Scientist: The target is the DUF1642 domain-containing protein from Schleiferilactobacillus harbinensis.

Target sequence: MNKEEAKHFVRKWYLDHGLTIGGLIEAMDGMIDAINPYPEETVLPKVVGDWVGKCTGQGVPEWLLNMSMMPREVSVWLRNKGNYVDEHHQQLLMYAYLYGWVPEPQPDKLYRVYVPGTDQVYVYTHRVWSNRKVHLEVQEIEEQSDDLTELFRERQIDELKLQDYEREEAKGYVK

Starting minibinder: GIKSLRMEIKDYEVTNYLVPIGDKKYIVIVAQRKDGKKLPVVKTIEVDDNLTLEKVIDVIGEAIEEANQ

The predicted pose of the binder on its target:
Amino acid sequence: MNKEEAKHFVRKWYLDHGLTIGGLIEAMDGMIDAINPYPEETVLPKVVGDWVGKCTGQGVPEWLLNMSMMPREVSVWLRNKGNYVDEHHQQLLMYAYLYGWVPEPQPDKLYRVYVPGTDQVYVYTHRVWSNRKVHLEVQEIEEQSDDLTELFRERQIDELKLQDYEREEAKGYVK
Amino acid sequence: GIKSLRMEIKDYEVTNYLVPIGDKKYIVIVAQRKDGKKLPVVKTIEVDDNLTLEKVIDVIGEAIEEANQ
Repeated sequence: MNKEEAKHFVRKWYLDHGLTIGGLIEAMDGMIDAINPYPEETVLPKVVGDWVGKCTGQGVPEWLLNMSMMPREVSVWLRNKGNYVDEHHQQLLMYAYLYGWVPEPQPDKLYRVYVPGTDQVYVYTHRVWSNRKVHLEVQEIEEQSDDLTELFRERQIDELKLQDYEREEAKGYVK
Repeated sequence: GIKSLRMEIKDYEVTNYLVPIGDKKYIVIVAQRKDGKKLPVVKTIEVDDNLTLEKVIDVIGEAIEEANQ
């Protein structure tokens, strides 16, 4: 659609809704205030909130919603599994820009801990020991059981004295 | 229902935001193809005493044309 065709349909849309420039501004003012006049801070993924913070610090509202300016992870979140911008996520960005935000709670990072000099990992079971003692076993990475877990929290690594061992973060898991 | 000024213009969606920064206000226009094949286009208009509806229409028209390219 060229510019003049687009203007024709946009002008028609405004006329059909009875909007003047003053009416348009007042409608948008009323909607912003009515939706969340005294928000609890908007909860955002940290990477999204960091983008909001960058835009707020620069005072450039046009960057906030500009997908060519934002990190890819933010633009993926803004689409919310869709083919185009999700209106709800767009509104969350605007509210966060205006009223602030807090990060979503991050799940604990999970690690695999390697047996020195091998490609084998430690595994443990905690369901048998209510007193928090764990039995450590050695298992090849490709062999896993539902009764054993190869995924350690940082705190567990410290408790088990494994902090000097090679480890690898396992992403995409929720414990 | 309209909780934001979301406009359906043929194969495009156009959202209008009013963004206050300090003592100024801006209209932020986001134009996107419904099929998601192109990046959205974002335009910003400073709200001042000289702003007309025709200016807003012109900026949205430009944004839709850019979103098609």

Colleague: The structures and binding effects here are computed predictions, not experimental measurements.

Scientist: The first round changes the binder's serine 4 to methionine and leucine 18 to asparagine. What happens?

Colleague: The pair is predicted to be harmful. In the first strand, Ser4 only grazes the target, while second-strand Leu18 rests against target Met28 and Asp29. The variant has no reliable pose, so losing hydrophobic contact at 18 is only a possible explanation.

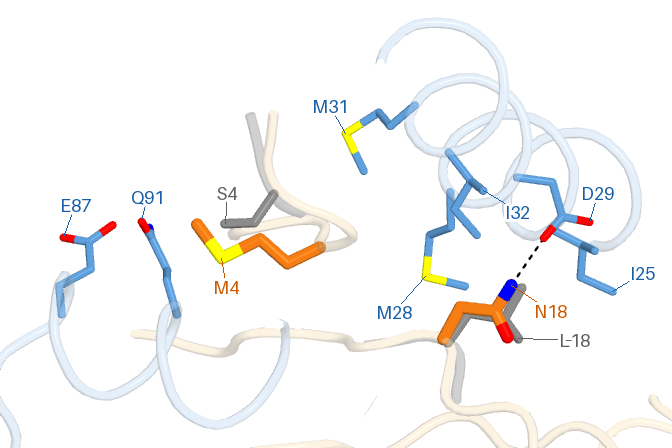
Binder positions 4 and 18 near target Met28, Asp29 and Gln91, with old side chains gray, new ones orange and target residues blue. In every panel, a dashed line is a polar contact in that particular model; some don't hold up in repeat predictions, and the text doesn't count them.

Scientist: What about threonine 44 to lysine with glycine 61 to glutamine?

Colleague: That is expected to be a weaker binder. Fourth-strand Thr44 touches target Glu62, and helical Gly61 lies by target Lys3, Ala6 and Lys7. Longer side chains might crowd either site, but no dependable complex emerges to show it.

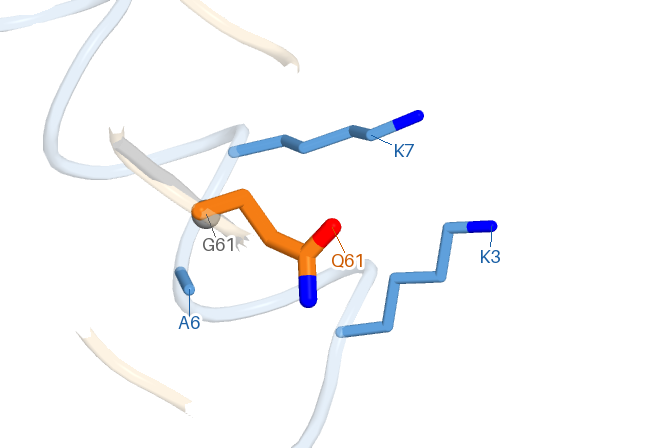
Glycine 61 to glutamine beside target Lys3, Ala6 and Lys7.

Scientist: And serine 4 to asparagine, leucine 5 to methionine and aspartate 35 to histidine?

Colleague: Binding is predicted to weaken. Ser4 and the loop residue Asp35 hardly meet the target, whereas first-strand Leu5 contacts its Met28 and Met31. The new pose is uncertain, and the cause unresolved.

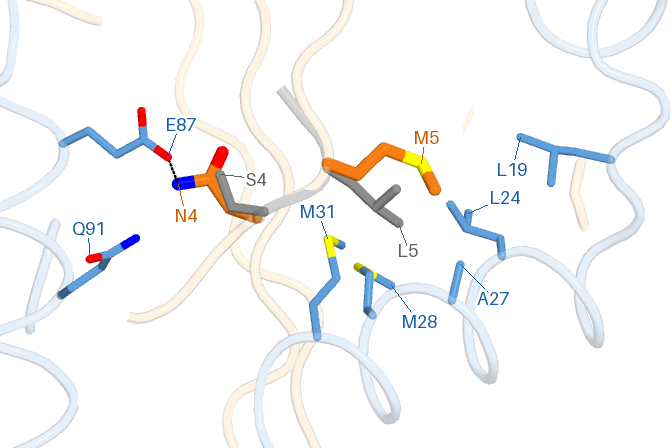
Leucine 5 to methionine and serine 4 to asparagine near target Met28, Met31 and Glu87.

Scientist: How does arginine 6 to lysine fare?

Colleague: It is predicted to be harmless, with no clear gain. Either positive side chain forms a salt bridge from the first strand to target Glu87. The starting design remains the parent sequence.

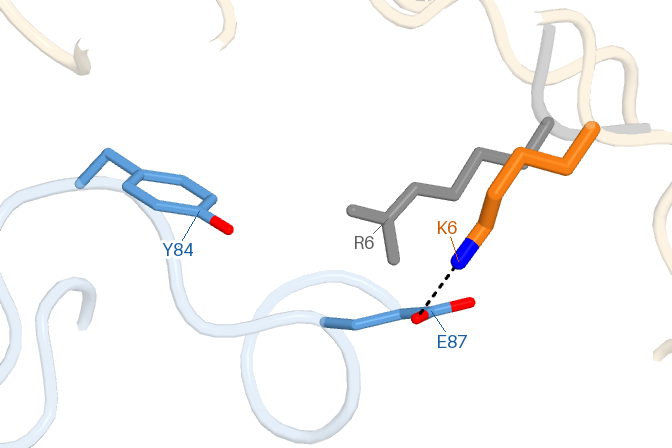
Arginine 6 to lysine beside target Tyr84 and Glu87.

Scientist: Methionine 7 to glutamine, with valine 42 to threonine?

Colleague: This variant is predicted to bind more weakly. First-strand Met7 lies against target Trp13 and Tyr14, and fourth-strand Val42 against target Leu65 and Asn66. Both substitutions add polarity at largely hydrophobic contacts, a plausible cost, though the variant cannot be placed reliably.

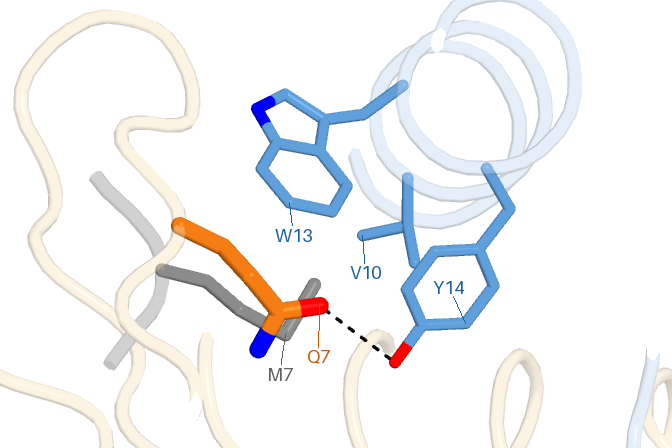
Methionine 7 to glutamine near target Val10, Trp13 and Tyr14.

Scientist: Suppose we change leucine 51 to isoleucine and isoleucine 57 to leucine.

Colleague: Together they are predicted to be harmful. Loop residue Leu51 meets target Ile21, and helical Ile57 nestles among target Lys7, Val10, Arg11 and Tyr14. Only branching changes, so shape may matter, but there is no trustworthy pose to check.

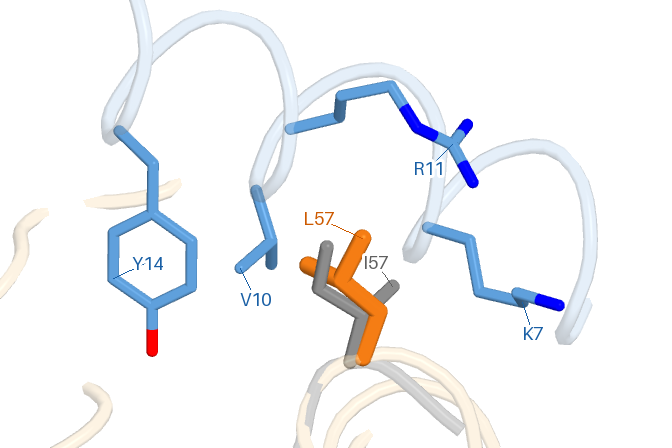
Isoleucine 57 to leucine among target Lys7, Val10, Arg11 and Tyr14.

Scientist: What does threonine 44 to serine do?

Colleague: Its predicted effect is neutral. Threonine's packing against target Glu62 gives way to a hydrogen bond from serine, apparently an even trade. The parent sequence stays.

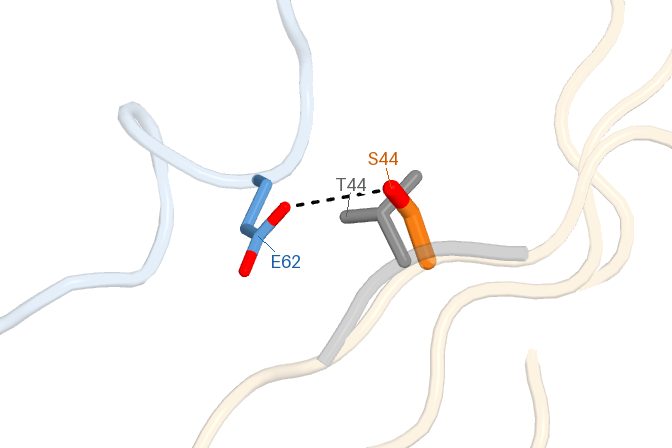
Threonine 44 to serine beside target Glu62.

Scientist: And leucine 5 to tyrosine with threonine 15 to isoleucine?

Colleague: That is expected to be a stronger binder, and becomes the parent sequence. Position 5 leaves target Met28 and Met31 for Trp13, Tyr14, Leu19 and Leu24, a hydrophobic patch suited to a ring, and hydrogen-bonds to that Tyr14. In the second strand, Thr15 only brushes target Gln90, whereas Ile15 packs against target Glu87. Either substitution could supply the gain.

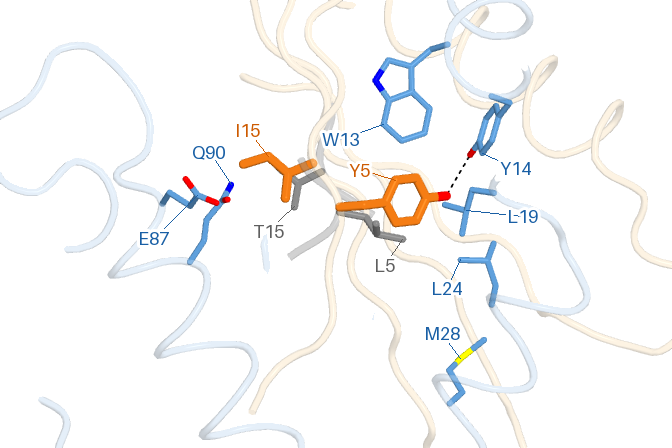
Leucine 5 to tyrosine and threonine 15 to isoleucine near target Trp13, Tyr14, Leu24 and Glu87.

Scientist: What about glutamate 13 to isoleucine?

Colleague: It is predicted to be helpful and is carried forward. Direct contacts explain little: second-strand Glu13 has no lasting partner, and Ile13 just grazes target Glu87. Removing a negative charge near that glutamate may help, as may isoleucine's preference for strands. Meanwhile, binder Asn16 replaces Tyr5 in hydrogen-bonding to target Tyr14.

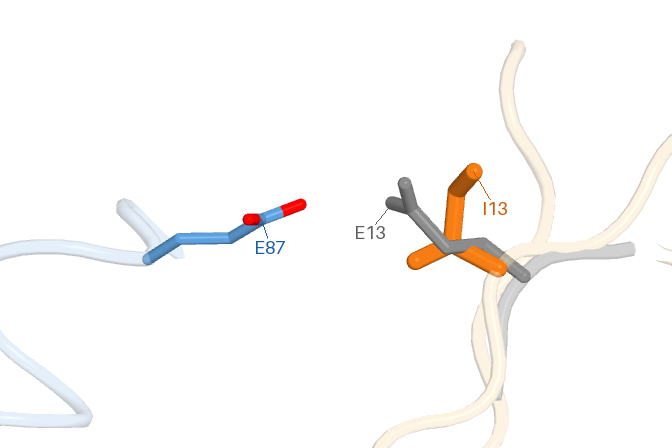
Glutamate 13 to isoleucine near target Glu87.

Scientist: Now serine 4 to methionine, threonine 44 to serine and glycine 61 to alanine?

Colleague: The trio is predicted to bind more tightly, giving a new parent sequence. Met4 reaches target Gln91, where serine had no stable contact. Ser44 keeps the packing against target Glu62 and adds a hydrogen bond. Ala61 settles against target Ala6 and Lys7, which glycine scarcely touched, and may also steady the helix. No substitution earns individual credit, but Met4's presence here casts suspicion on Asn18 in the first round.

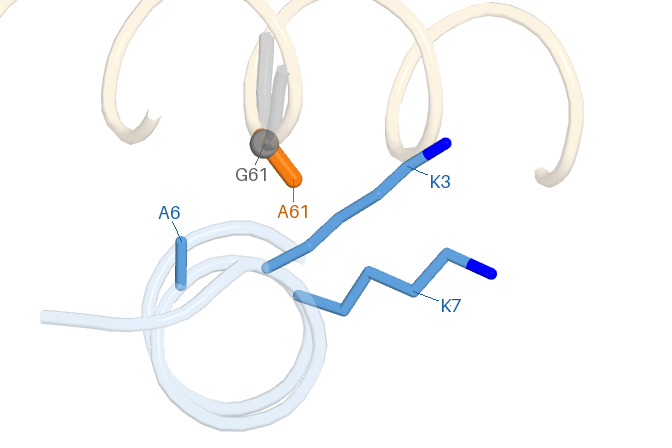
Glycine 61 to alanine beside target Lys3, Ala6 and Lys7.

Scientist: How about valine 19 to isoleucine?

Colleague: Weaker binding is predicted. Second-strand Val19 fits among target Pro61, Met94 and Tyr97. Isoleucine keeps the first two but trades Tyr97 for Leu98, suggesting that even one extra carbon disturbs the fit.

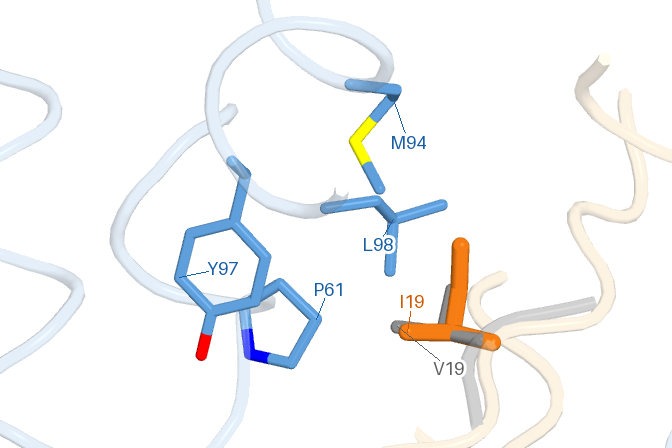
Valine 19 to isoleucine among target Pro61, Met94, Tyr97 and Leu98.

Scientist: And valine 19 to tyrosine with arginine 33 to isoleucine?

Colleague: That is expected to be a much weaker binder, with no credible pose. Third-strand Arg33 only skims target Tyr84, so I suspect the ring overfills valine's site, although this round cannot separate the two.

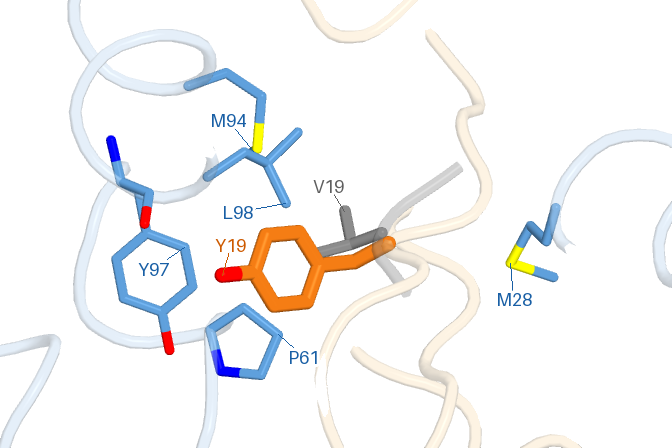
Valine 19 to tyrosine, overlaid on the parent sequence's pose, near target Pro61, Met94 and Tyr97.

Scientist: What happens with leucine 18 to histidine?

Colleague: It is predicted to be harmful. Histidine keeps leucine's contact with target Met28 and adds Leu24, but binder Val19 and Pro20 lose contact with target Tyr97 and Met28, respectively. A polar side chain probably suits this greasy surface poorly, which also fits the asparagine variant.

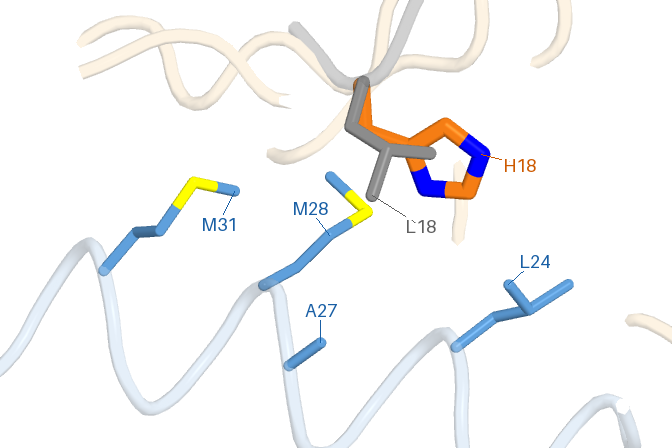
Leucine 18 to histidine near target Leu24 and Met28.

Scientist: Lysine 25 to glutamine, leucine 51 to methionine and glutamate 65 to threonine?

Colleague: This combination is predicted to bind far more weakly. Third-strand Lys25 packs against target Ile25 and Met28 and pairs with Asp29, and glutamine loses all of that. Helical Glu65 hydrogen-bonds to the backbone of target Lys3, which the shorter threonine hardly reaches. Met51 still meets target Ile21, so the other two are likelier causes.

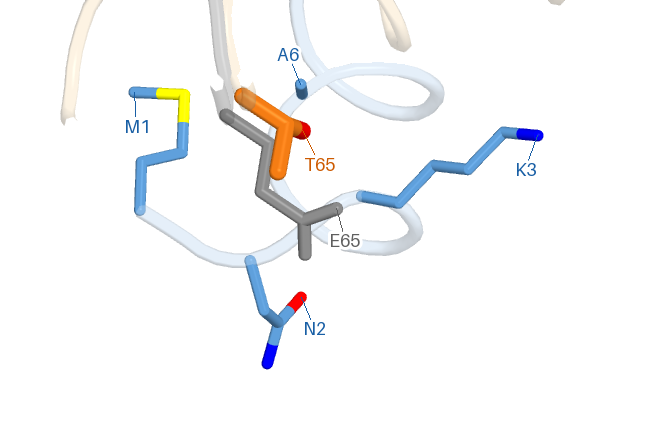
Glutamate 65 to threonine near target Met1, Asn2, Lys3 and Ala6.

Scientist: And tyrosine 17 to glutamine?

Colleague: A much weaker binder is expected. In the second strand, glutamine preserves the hydrogen bond to target Gln90 and the contact with Met94, but loses packing against Leu65, Gln90 and Gln91. The ring's broad surface seems to provide what a hydrogen bond cannot.

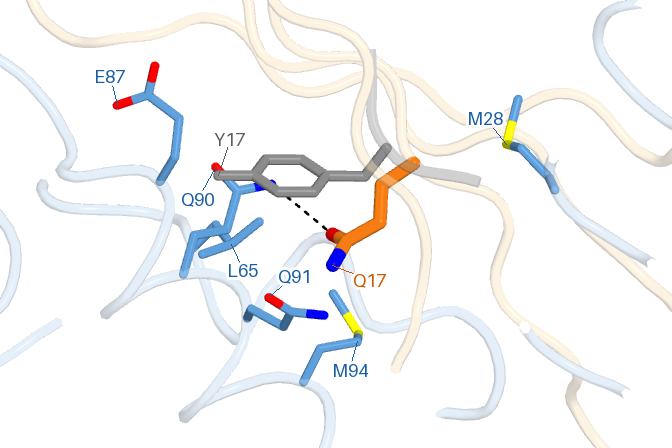
Tyrosine 17 to glutamine among target Leu65, Gln90, Gln91 and Met94.

Scientist: Which design comes out best?

Colleague: The parent sequence from round ten, carrying Met4, Tyr5, Ile13, Ile15, Ser44 and Ala61. It is predicted to bind far more tightly than the start, with a confidently modelled interface.

Its sequence: GIKMYRMEIKDYIVINYLVPIGDKKYIVIVAQRKDGKKLPVVKSIEVDDNLTLEKVIDVIAEAIEEANQ

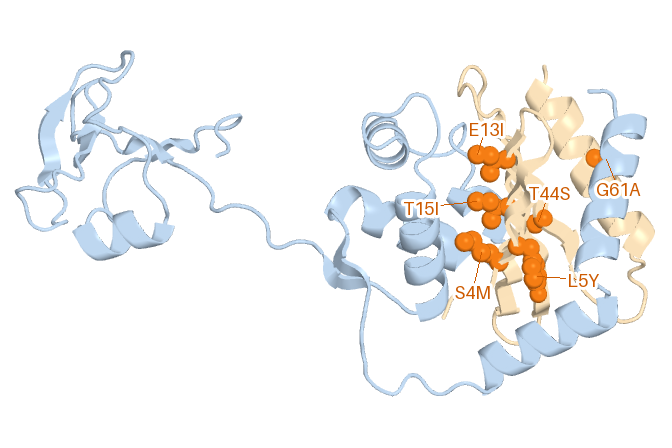
The final complex, with the target pale blue, the binder pale orange and side chains that differ from the start as orange spheres.

Scientist: So what does this target want from a binder?

Colleague: The predictions favor close hydrophobic packing from the second strand: tyrosine at 17 against target Leu65 and Gln90, leucine at 18 on target Met28, and compact valine at 19 by target Pro61 and Tyr97. They also favor isoleucine over glutamate at 13, while lysine serves as well as arginine at 6, opposite target Glu87.

Evidence from combined substitutions is less certain. It supports Tyr5 and Met7 against target Trp13, Ile57 and a small residue at 61 against the target helix bearing Lys7, Lys25 paired with target Asp29, and Glu65 reaching the backbone of target Lys3. Avoid enlarging position 19, putting polar residues at 18, or giving up the ring at 17.